The target was a bacterial arsenate reductase.

Target sequence: MNVTLWHNPGCGSSKNALDYLRDKGIEPTIYLYLKEKPDAAVLTQILTQLKAKPSDILRPKEKLGEDLGLYAEGVPEETILAAMAANAKLIQRPVAITDKGAVIARPKTKIDEIL

Starting nanobody, numbered sequentially along the chain: DVQLVESGGGLVQPGGSLRLSCAASGFTFSDYSMGWFRQAPGKEREFIGAISRSGGSAYYAISERGRFTISRDNSKNTLYLQMNSLRPEDTAVYYCAAGRGGGFSPNIGSFYNYWGQGTLVTVSS

Predicted structure:
């Protein structure tokens, strides 16, 4: 079973998702999104697989998100998308991806929906 | 029309080396992540490795680490796969693939939009 994991090694939930996959005997391909810095075209593709809009994958309660006004009512989705493309730390993690779709693995058991 | 054309396949002895090429046309090559896949007779298609649009990041199937090297030359619109220490179980048709999604999901074949026709690699005495 092929899985890609958008991973942040410094994030507990991201480590939990990695461990969850390994406990199932699955070694995911690791995409280090903070290093790779996905652009708006990449984010648009993953949002399609997640069946989500940009605001659904924006990290809540980030100082940068507050400074940019991204949590205010009525912020256009394209503004949020552009902010995440410019600042990868704003993107919610972990993301698990298979040929069946994609999920935000919070909780890690959401991965079961795409296995 | 988008085309991906693999070449460099053939018969090689166990322990030998082979370099595959994939010539691309009909799209802006540097905008696409590229991947190599293979399919042996009677088996499912298997991920070998992938490379980012710039060539700055490469990903490999865990079973192939250390033997295979992926590279690309964006000035020549060409993707490469250097295969060393070949074994009979490497016998397969090898395919190159291109996709914008491949960069963020390197081993997920459905994220590759364009596929070549394949080149046969046979590893045998």
């Amino acid at each position: 079973m092929n899985v890609t994991l958008w991973h942040n090694p410094g994030c507990g939930s991201s480590k939990n998702a990695l461990d969850y996959l390994r406990d199932k005997g699955i070694e995911p391909t690791i995409y280090l999104y903070l290093k790779e810095k996905p652009d708006a075209a990449v984010l648009t593709q993953i949002l399609t697989q997640l069946k989500a809009k940009p605001s659904d994958i924006l990290r809540p309660k980030e100082k940068l998100g507050e400074d940019l006004g991204l949590y205010a009512e009525g912020v256009p989705e394209e503004t949020i998308l552009a902010a995440m493309a410019a600042n990868a730390k704003l993107i919610q993690r972990p993301v698990a991806i298979t040929d069946k779709g994609a999920v935000i693995a919070r909780p890690k058991t959401k991965i079961d929906e795409i296995l | 029309d988008v085309q991906l054309v693999e070449s460099g396949g053939g018969l090689v002895q166990p322990g030998g080396s082979l370099r595959l090429s994939c010539a691309a046309s009909g799209f802006t090559f540097s905008d696409y992540s590229m991947g190599w896949f293979r399919q042996a007779p009677g088996k499912e298609r298997e991920f070998i490795g992938a490379i980012s649009r710039s060539g700055g990041s490469a990903y490999y199937a865990i079973s192939e680490r250390g033997r295979f090297t992926i590279s690309r030359d964006n000035s020549k619109n060409t993707l490469y796969l250097q295969m060393n220490s070949l074994r009979p179980e490497d016998t397969a048709v090898y395919y190159c693939a291109a996709g914008r999604g491949g960069g963020f999901s390197p081993n997920i074949g459905s994220f590759y939009n364009y596929w070549g026709q394949g080149t046969l690699v046979t590893v045998s005495s």

All structures and binding effects described here were predicted computationally, and none was measured experimentally.

## Candidate 1

The binder's tyrosine 59 was changed to proline and glycine 109 to glutamate. Tyr59, in CDR2, lay against target Thr29 and Tyr31 and hydrogen-bonded to Glu36, while Gly109, in CDR3, only grazed target Asp99.

The candidate greatly underperformed the starting design in silico, leaving that design as the baseline. No reliable binding mode emerged. Losing the tyrosine's contacts or placing a negative charge near Asp99 could each have been responsible.

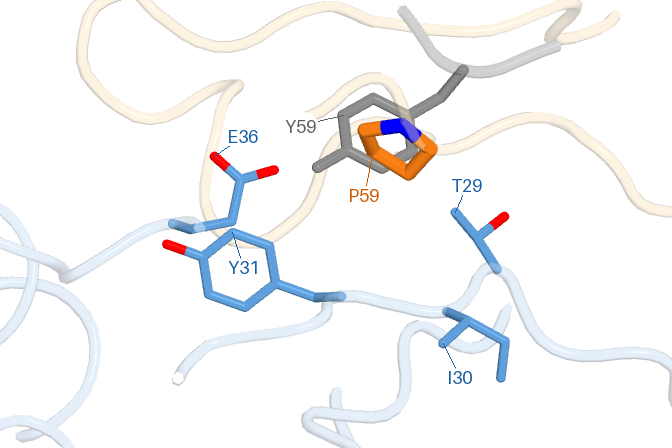
Tyrosine 59 to proline, with the old side chain gray, the new one orange, and target Thr29, Tyr31 and Glu36 blue. Here and below, any dashes link polar atoms that lie close in one sampled model; a bond that most other predictions lack is treated as absent in the text.

## Candidate 2

Two CDR3 swaps were combined, glycine 109 to leucine and phenylalanine 111 to leucine. The glycine had minimal contact with target Asp99, and the phenylalanine rested on target Gln49 and Ile97.

Predicted affinity increased substantially, and this candidate became the baseline. Leu109 formed a backbone hydrogen bond to Asp99, while Leu111 kept the contact with Gln49 but not Ile97. Replacing a flexible glycine may have steadied the loop, although the effects of the two swaps were not separated.

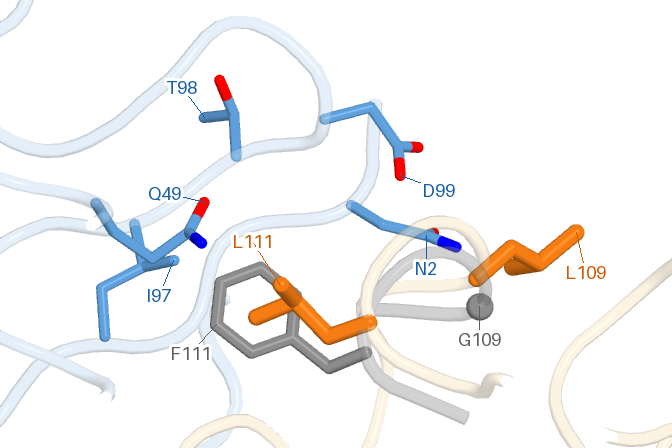
Glycine 109 to leucine and phenylalanine 111 to leucine, with target Gln49, Ile97 and Asp99.

## Candidate 3

In CDR3, serine 105 was changed to tryptophan and isoleucine 108 to leucine. Ser105 sat against target Ile97, and Ile108 touched target Asn2, Val3, Ile97, Thr98 and Asp99.

This pair came out far behind in the prediction, and the binder could not be placed with confidence. Tryptophan may have been too large for the serine's space, and leucine's different branching may also have fitted poorly.

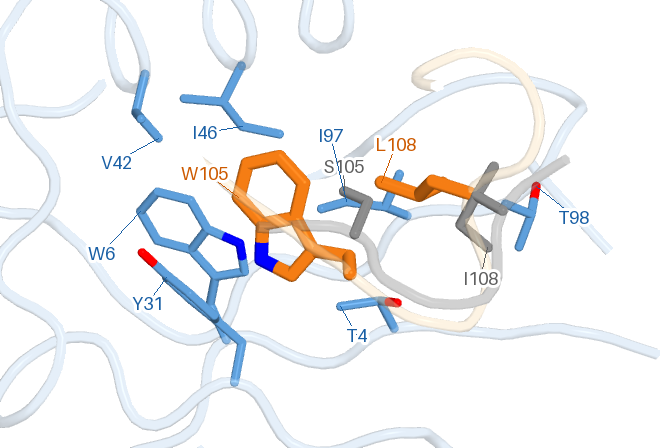
Serine 105 to tryptophan and isoleucine 108 to leucine, overlaid on the baseline pose with target Thr4, Ile97 and Thr98.

## Candidate 4

The swaps were arginine 100 to serine and serine 110 to tyrosine, both in CDR3. Arg100 only brushed target Gln45, whereas Ser110 lay against target Asp99 and hydrogen-bonded to it through both backbone and side chain.

The calculation strongly disfavored the candidate and gave no dependable complex. A short hydroxyl side chain suits a nearby carboxylate, and tyrosine probably could not reproduce that geometry, though the arginine swap may have contributed.

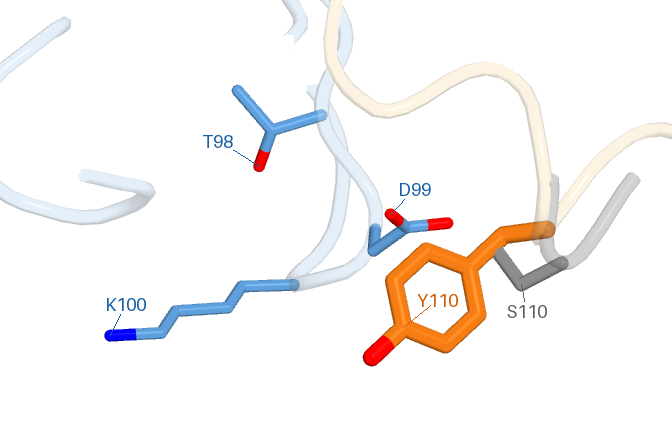
Serine 110 to tyrosine, overlaid on the baseline pose with target Thr98, Asp99 and Lys100.

## Candidate 5

Proline 106, a CDR3 residue resting on target Thr4 and Thr29, was changed to asparagine.

The swap was predicted to impair binding severely, and the binder's position became uncertain. Proline restricts the backbone and offers a nonpolar ring to threonine methyl groups, so a flexible, polar residue plausibly cost both loop shape and packing.

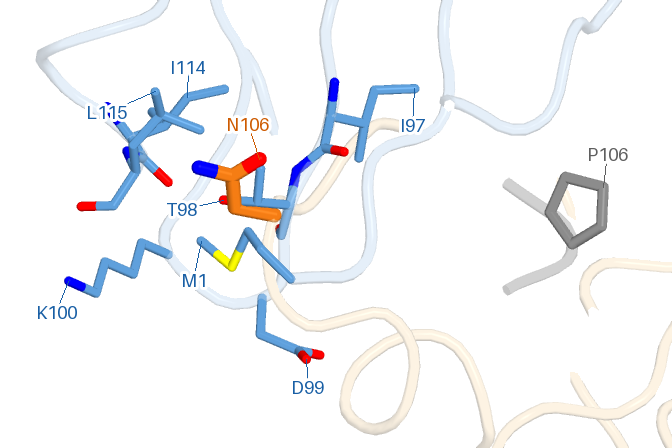
Proline 106 to asparagine, superimposed on the baseline pose with target Ile97, Thr98 and Asp99.

## Candidate 6

Serine 105 to methionine altered the CDR3 residue lying against Ile97, in a target strand.

Predicted affinity decreased sharply, with no convincing bound arrangement. Although methionine often pairs well with isoleucine, this single swap suggested that the site lacked room for a long side chain or depended on the serine hydroxyl.

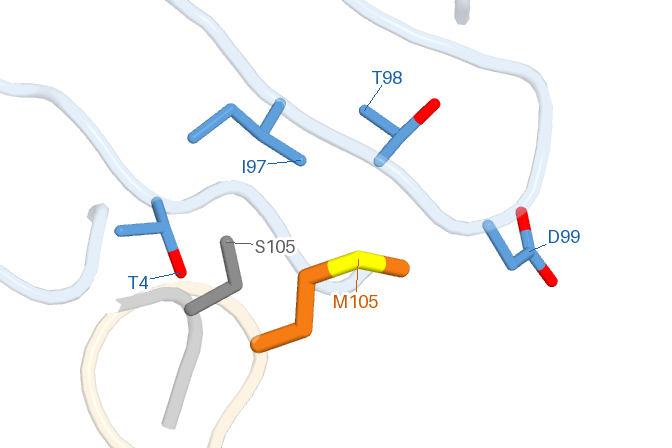
Serine 105 to methionine, with target Thr4, Ile97, Thr98 and Asp99.

## Candidate 7

Phenylalanine 104 to tryptophan was paired with serine 105 to tyrosine. Phe104, in CDR3, made a backbone hydrogen bond to target Trp6 and nestled among Trp6, Tyr31, Val42, Gln45, Ile46 and Ile97. Binder Ser105 also touched Ile97.

The pair underperformed by a wide margin in silico, and its contacts could not be assigned reliably. Crowding at position 105 would agree with the methionine result, but this candidate alone could not establish the tryptophan's effect.

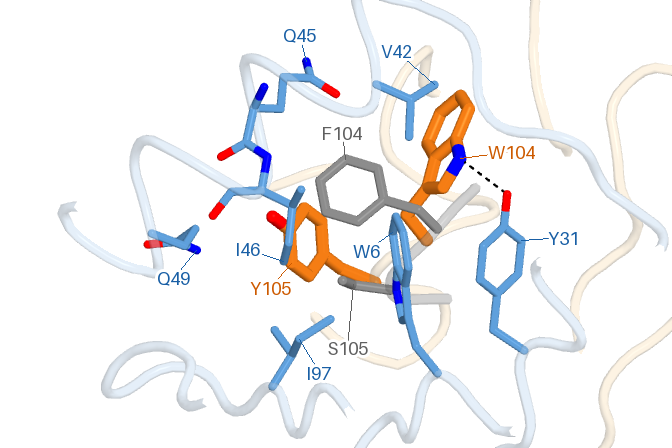
Phenylalanine 104 to tryptophan and serine 105 to tyrosine, with target Trp6, Tyr31, Ile46 and Ile97.

## Candidate 8

Tyrosine 59 was changed to lysine and leucine 111 to proline. In the baseline, Tyr59 contacted target Thr29 and hydrogen-bonded to Glu36, and Leu111 leaned on target Gln49.

The candidate fell far behind in the prediction and yielded no well-defined complex. Lysine could in principle pair with Glu36 but lacks the tyrosine's flat packing surface, and proline may have distorted CDR3.

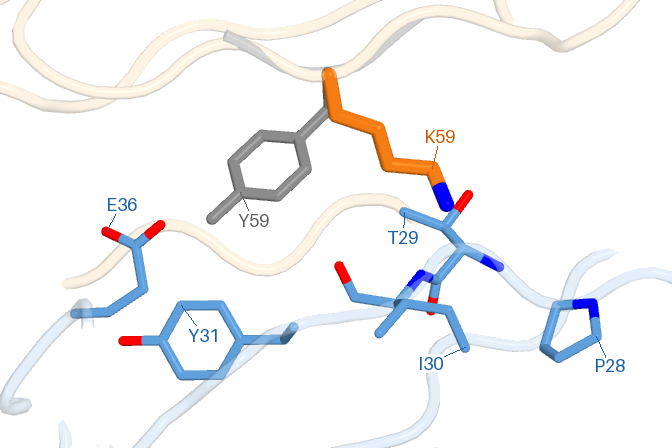
Tyrosine 59 to lysine, overlaid on the baseline pose with target Thr29, Tyr31 and Glu36.

## Candidate 9

Phenylalanine 104 to tyrosine added a hydroxyl to the ring lying between the target's strand residues Trp6, Tyr31 and Ile97 and its helical residues Val42, Gln45 and Ile46.

The swap was predicted to improve binding and was carried into the baseline. Tyr104 kept the backbone hydrogen bond to Trp6 and all the packing partners except Ile97. Elsewhere, the binder's framework residue Ile62 lost contact with target Glu27. No new hydrogen bond appeared, so the contacts did not explain the gain.

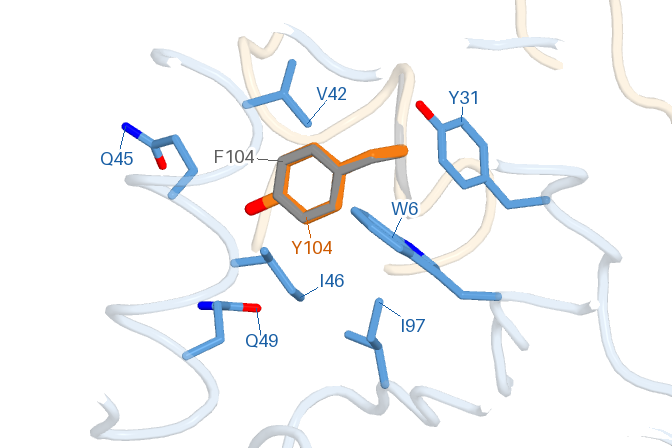
Phenylalanine 104 to tyrosine, with target Trp6, Tyr31, Val42, Gln45 and Ile46.

## Candidate 10

Tyrosine 104 was next changed to tryptophan. The tyrosine touched target Trp6, Tyr31, Val42, Gln45 and Ile46, with its backbone hydrogen-bonded to Trp6.

Predicted affinity was essentially unchanged, and the baseline kept tyrosine. Trp104 preserved those contacts, reached target Gln49 and Ile97, and hydrogen-bonded to Gln45. Binder Ile62 regained target Glu27 and binder Ser105 bonded to target Thr4, but binder Leu111 lost Gln49. The site evidently accepted a larger ring without net benefit, which pointed to position 105 as the likelier problem in candidate 7.

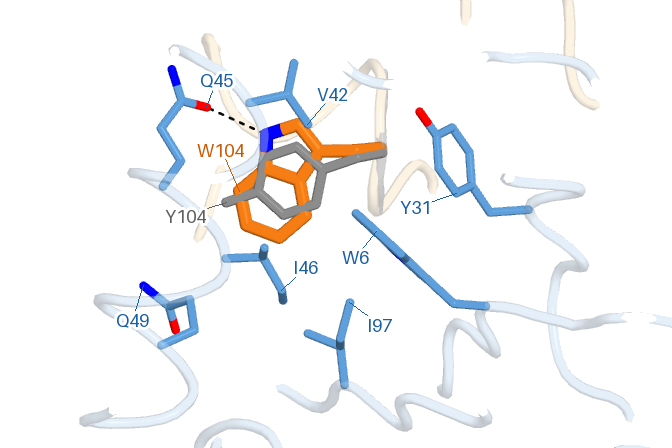
Tyrosine 104 to tryptophan, with target Trp6, Gln45, Gln49 and Ile97.

## Candidate 11

Tyrosine 104 to lysine replaced the ring that lay among target Trp6, Tyr31, Val42, Gln45 and Ile46.

Lysine was heavily disfavored by the calculation, which found no trustworthy placement for the binder. The swap probably sacrificed aromatic packing while introducing an unpaired charge into a largely nonpolar site.

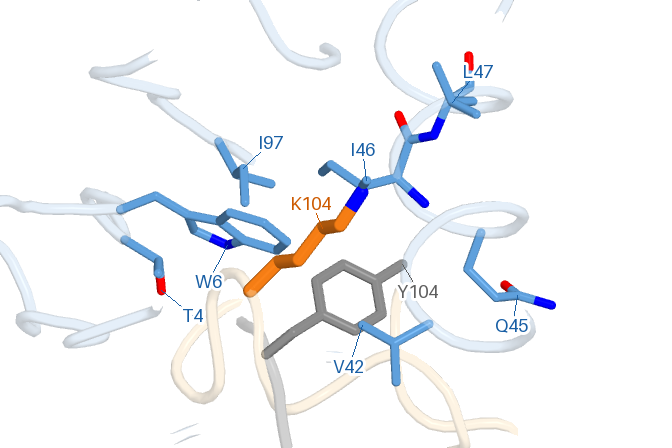
Tyrosine 104 to lysine, superimposed on the baseline pose with target Trp6, Val42, Gln45 and Ile46.

## Candidate 12

In CDR2, tyrosine 59 was changed to arginine. The tyrosine rested on target Thr29 and hydrogen-bonded to Glu36.

A large decrease in predicted affinity followed. Arg59 formed a salt bridge with Glu36 and lay against target Tyr31 instead of Thr29. The charge pair apparently did not compensate for the lost ring, perhaps because ordering a flexible, well-hydrated side chain is costly.

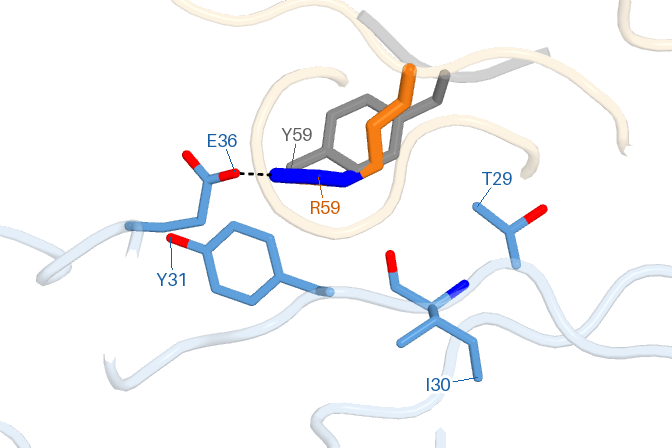
Tyrosine 59 to arginine, with target Thr29, Tyr31 and Glu36.

## Candidate 13

Arginine 100 to serine was combined with serine 105 to glycine. The arginine made marginal contact with target Gln45, and Ser105 adjoined target Ile97.

In silico, the candidate markedly underperformed the baseline and had no clear binding mode. Glycine may have loosened the loop and removed the Ile97 contact. The arginine swap was never tested alone, so its share remained unknown.

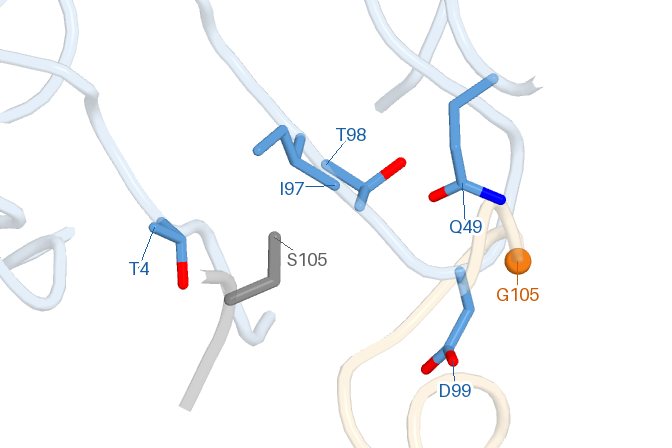
Serine 105 to glycine, overlaid on the baseline pose with target Thr4, Gln49 and Ile97.

## Candidate 14

Serine 57 was changed to alanine and tyrosine 104 to proline. Ser57, in CDR2, hydrogen-bonded to target Glu36, while Tyr104 filled the site beside target Trp6 and bonded to that residue through its backbone.

Together the swaps were predicted to impair binding greatly, and no credible complex was obtained. Proline has neither an aromatic ring nor a backbone amide hydrogen, and alanine has no hydroxyl, so both sites probably lost interactions.

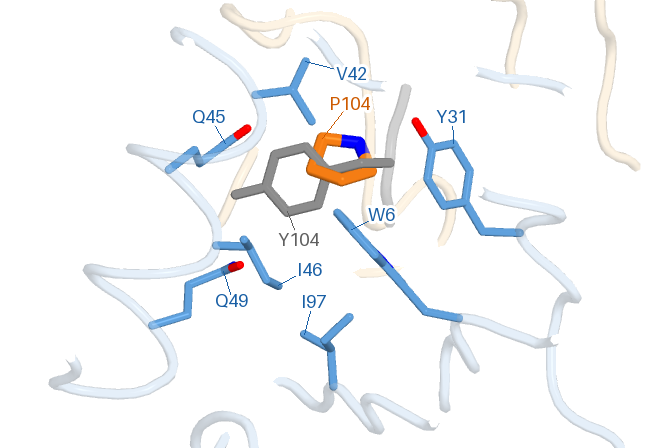
Tyrosine 104 to proline, with target Trp6, Tyr31, Val42 and Ile46.

## Candidate 15

The CDR3 swaps were asparagine 107 to leucine and isoleucine 108 to aspartate. Asn107 hydrogen-bonded to target Thr4, Thr29 and the Val3 backbone, and through its own backbone to Asn2. Ile108 covered target Asn2, Val3 and Ile97 through Asp99.

The prediction put this candidate far behind and left its orientation unresolved. Leucine cannot make the asparagine's side-chain hydrogen bonds, and aspartate may have lost nonpolar packing while repelling Asp99.

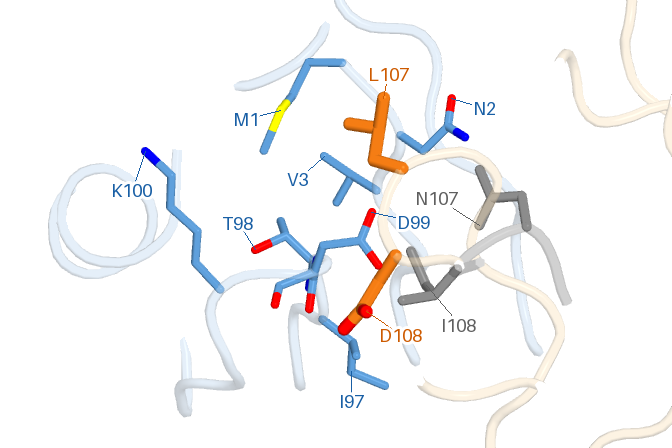
Asparagine 107 to leucine and isoleucine 108 to aspartate, overlaid on the baseline pose with target Asn2, Val3 and Asp99.

## Candidate 16

Serine 57 to histidine accompanied isoleucine 108 to asparagine. The serine hydrogen-bonded to target Glu36, and the isoleucine spanned target Asn2, Val3, Ile97, Thr98 and Asp99.

The combination was strongly disfavored by the calculation, with no interface modelled reliably. Histidine may have been too bulky beside Glu36, or asparagine too polar to replace the isoleucine.

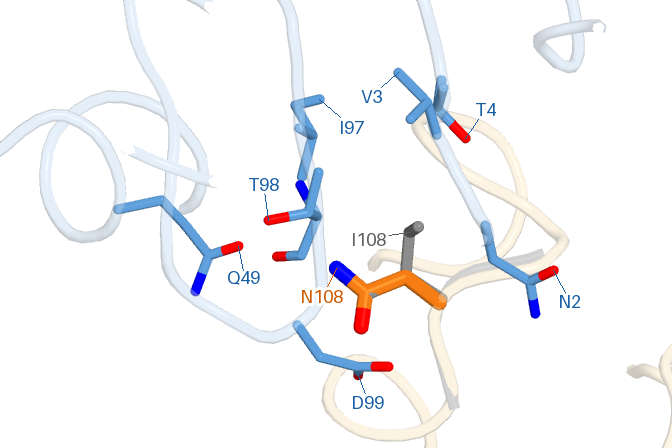
Isoleucine 108 to asparagine, superimposed on the baseline pose with target Asn2, Val3, Ile97 and Asp99.

## Final design and predicted preferences

Candidate 9 was the best overall, carrying phenylalanine 104 to tyrosine, glycine 109 to leucine and phenylalanine 111 to leucine. It far outperformed the starting design in silico, and its interface was predicted with moderate confidence.

Final sequence: DVQLVESGGGLVQPGGSLRLSCAASGFTFSDYSMGWFRQAPGKEREFIGAISRSGGSAYYAISERGRFTISRDNSKNTLYLQMNSLRPEDTAVYYCAAGRGGGYSPNILSLYNYWGQGTLVTVSS

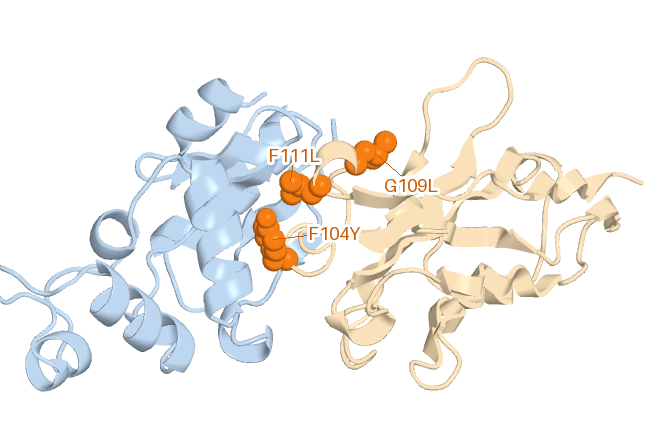
The final complex, with the target pale blue, the binder pale orange and side chains differing from the start as orange spheres.

The predictions favored an interface carried mainly by CDR3. Position 104 called for an aromatic ring against target Trp6, Tyr31 and the adjacent helix, with tyrosine and tryptophan about equal. The preferred loop continued with a small serine at 105 against target Ile97, proline at 106 and a hydrogen-bonding asparagine at 107 over target Thr4 and Thr29, a nonpolar isoleucine at 108, and serine at 110 bonded to target Asp99. Leucines at 109 and 111 were favored as a pair.

In CDR2, Ser57 and Tyr59 supplied hydroxyls to target Glu36, and Arg53, which was never varied, formed a salt bridge with target Asp39. Support for the residues at 57, 107, 108 and 110 came only from modelled contacts and paired swaps.

The calculations argued against lysine at 104, against trading Tyr59 for a positive residue even when a salt bridge formed, and against enlarging Ser105 or giving up Pro106. Candidates with a new proline at 59, 104 or 111, glycine at 105, or a polar residue at 108 were also disfavored, though each carried a second swap.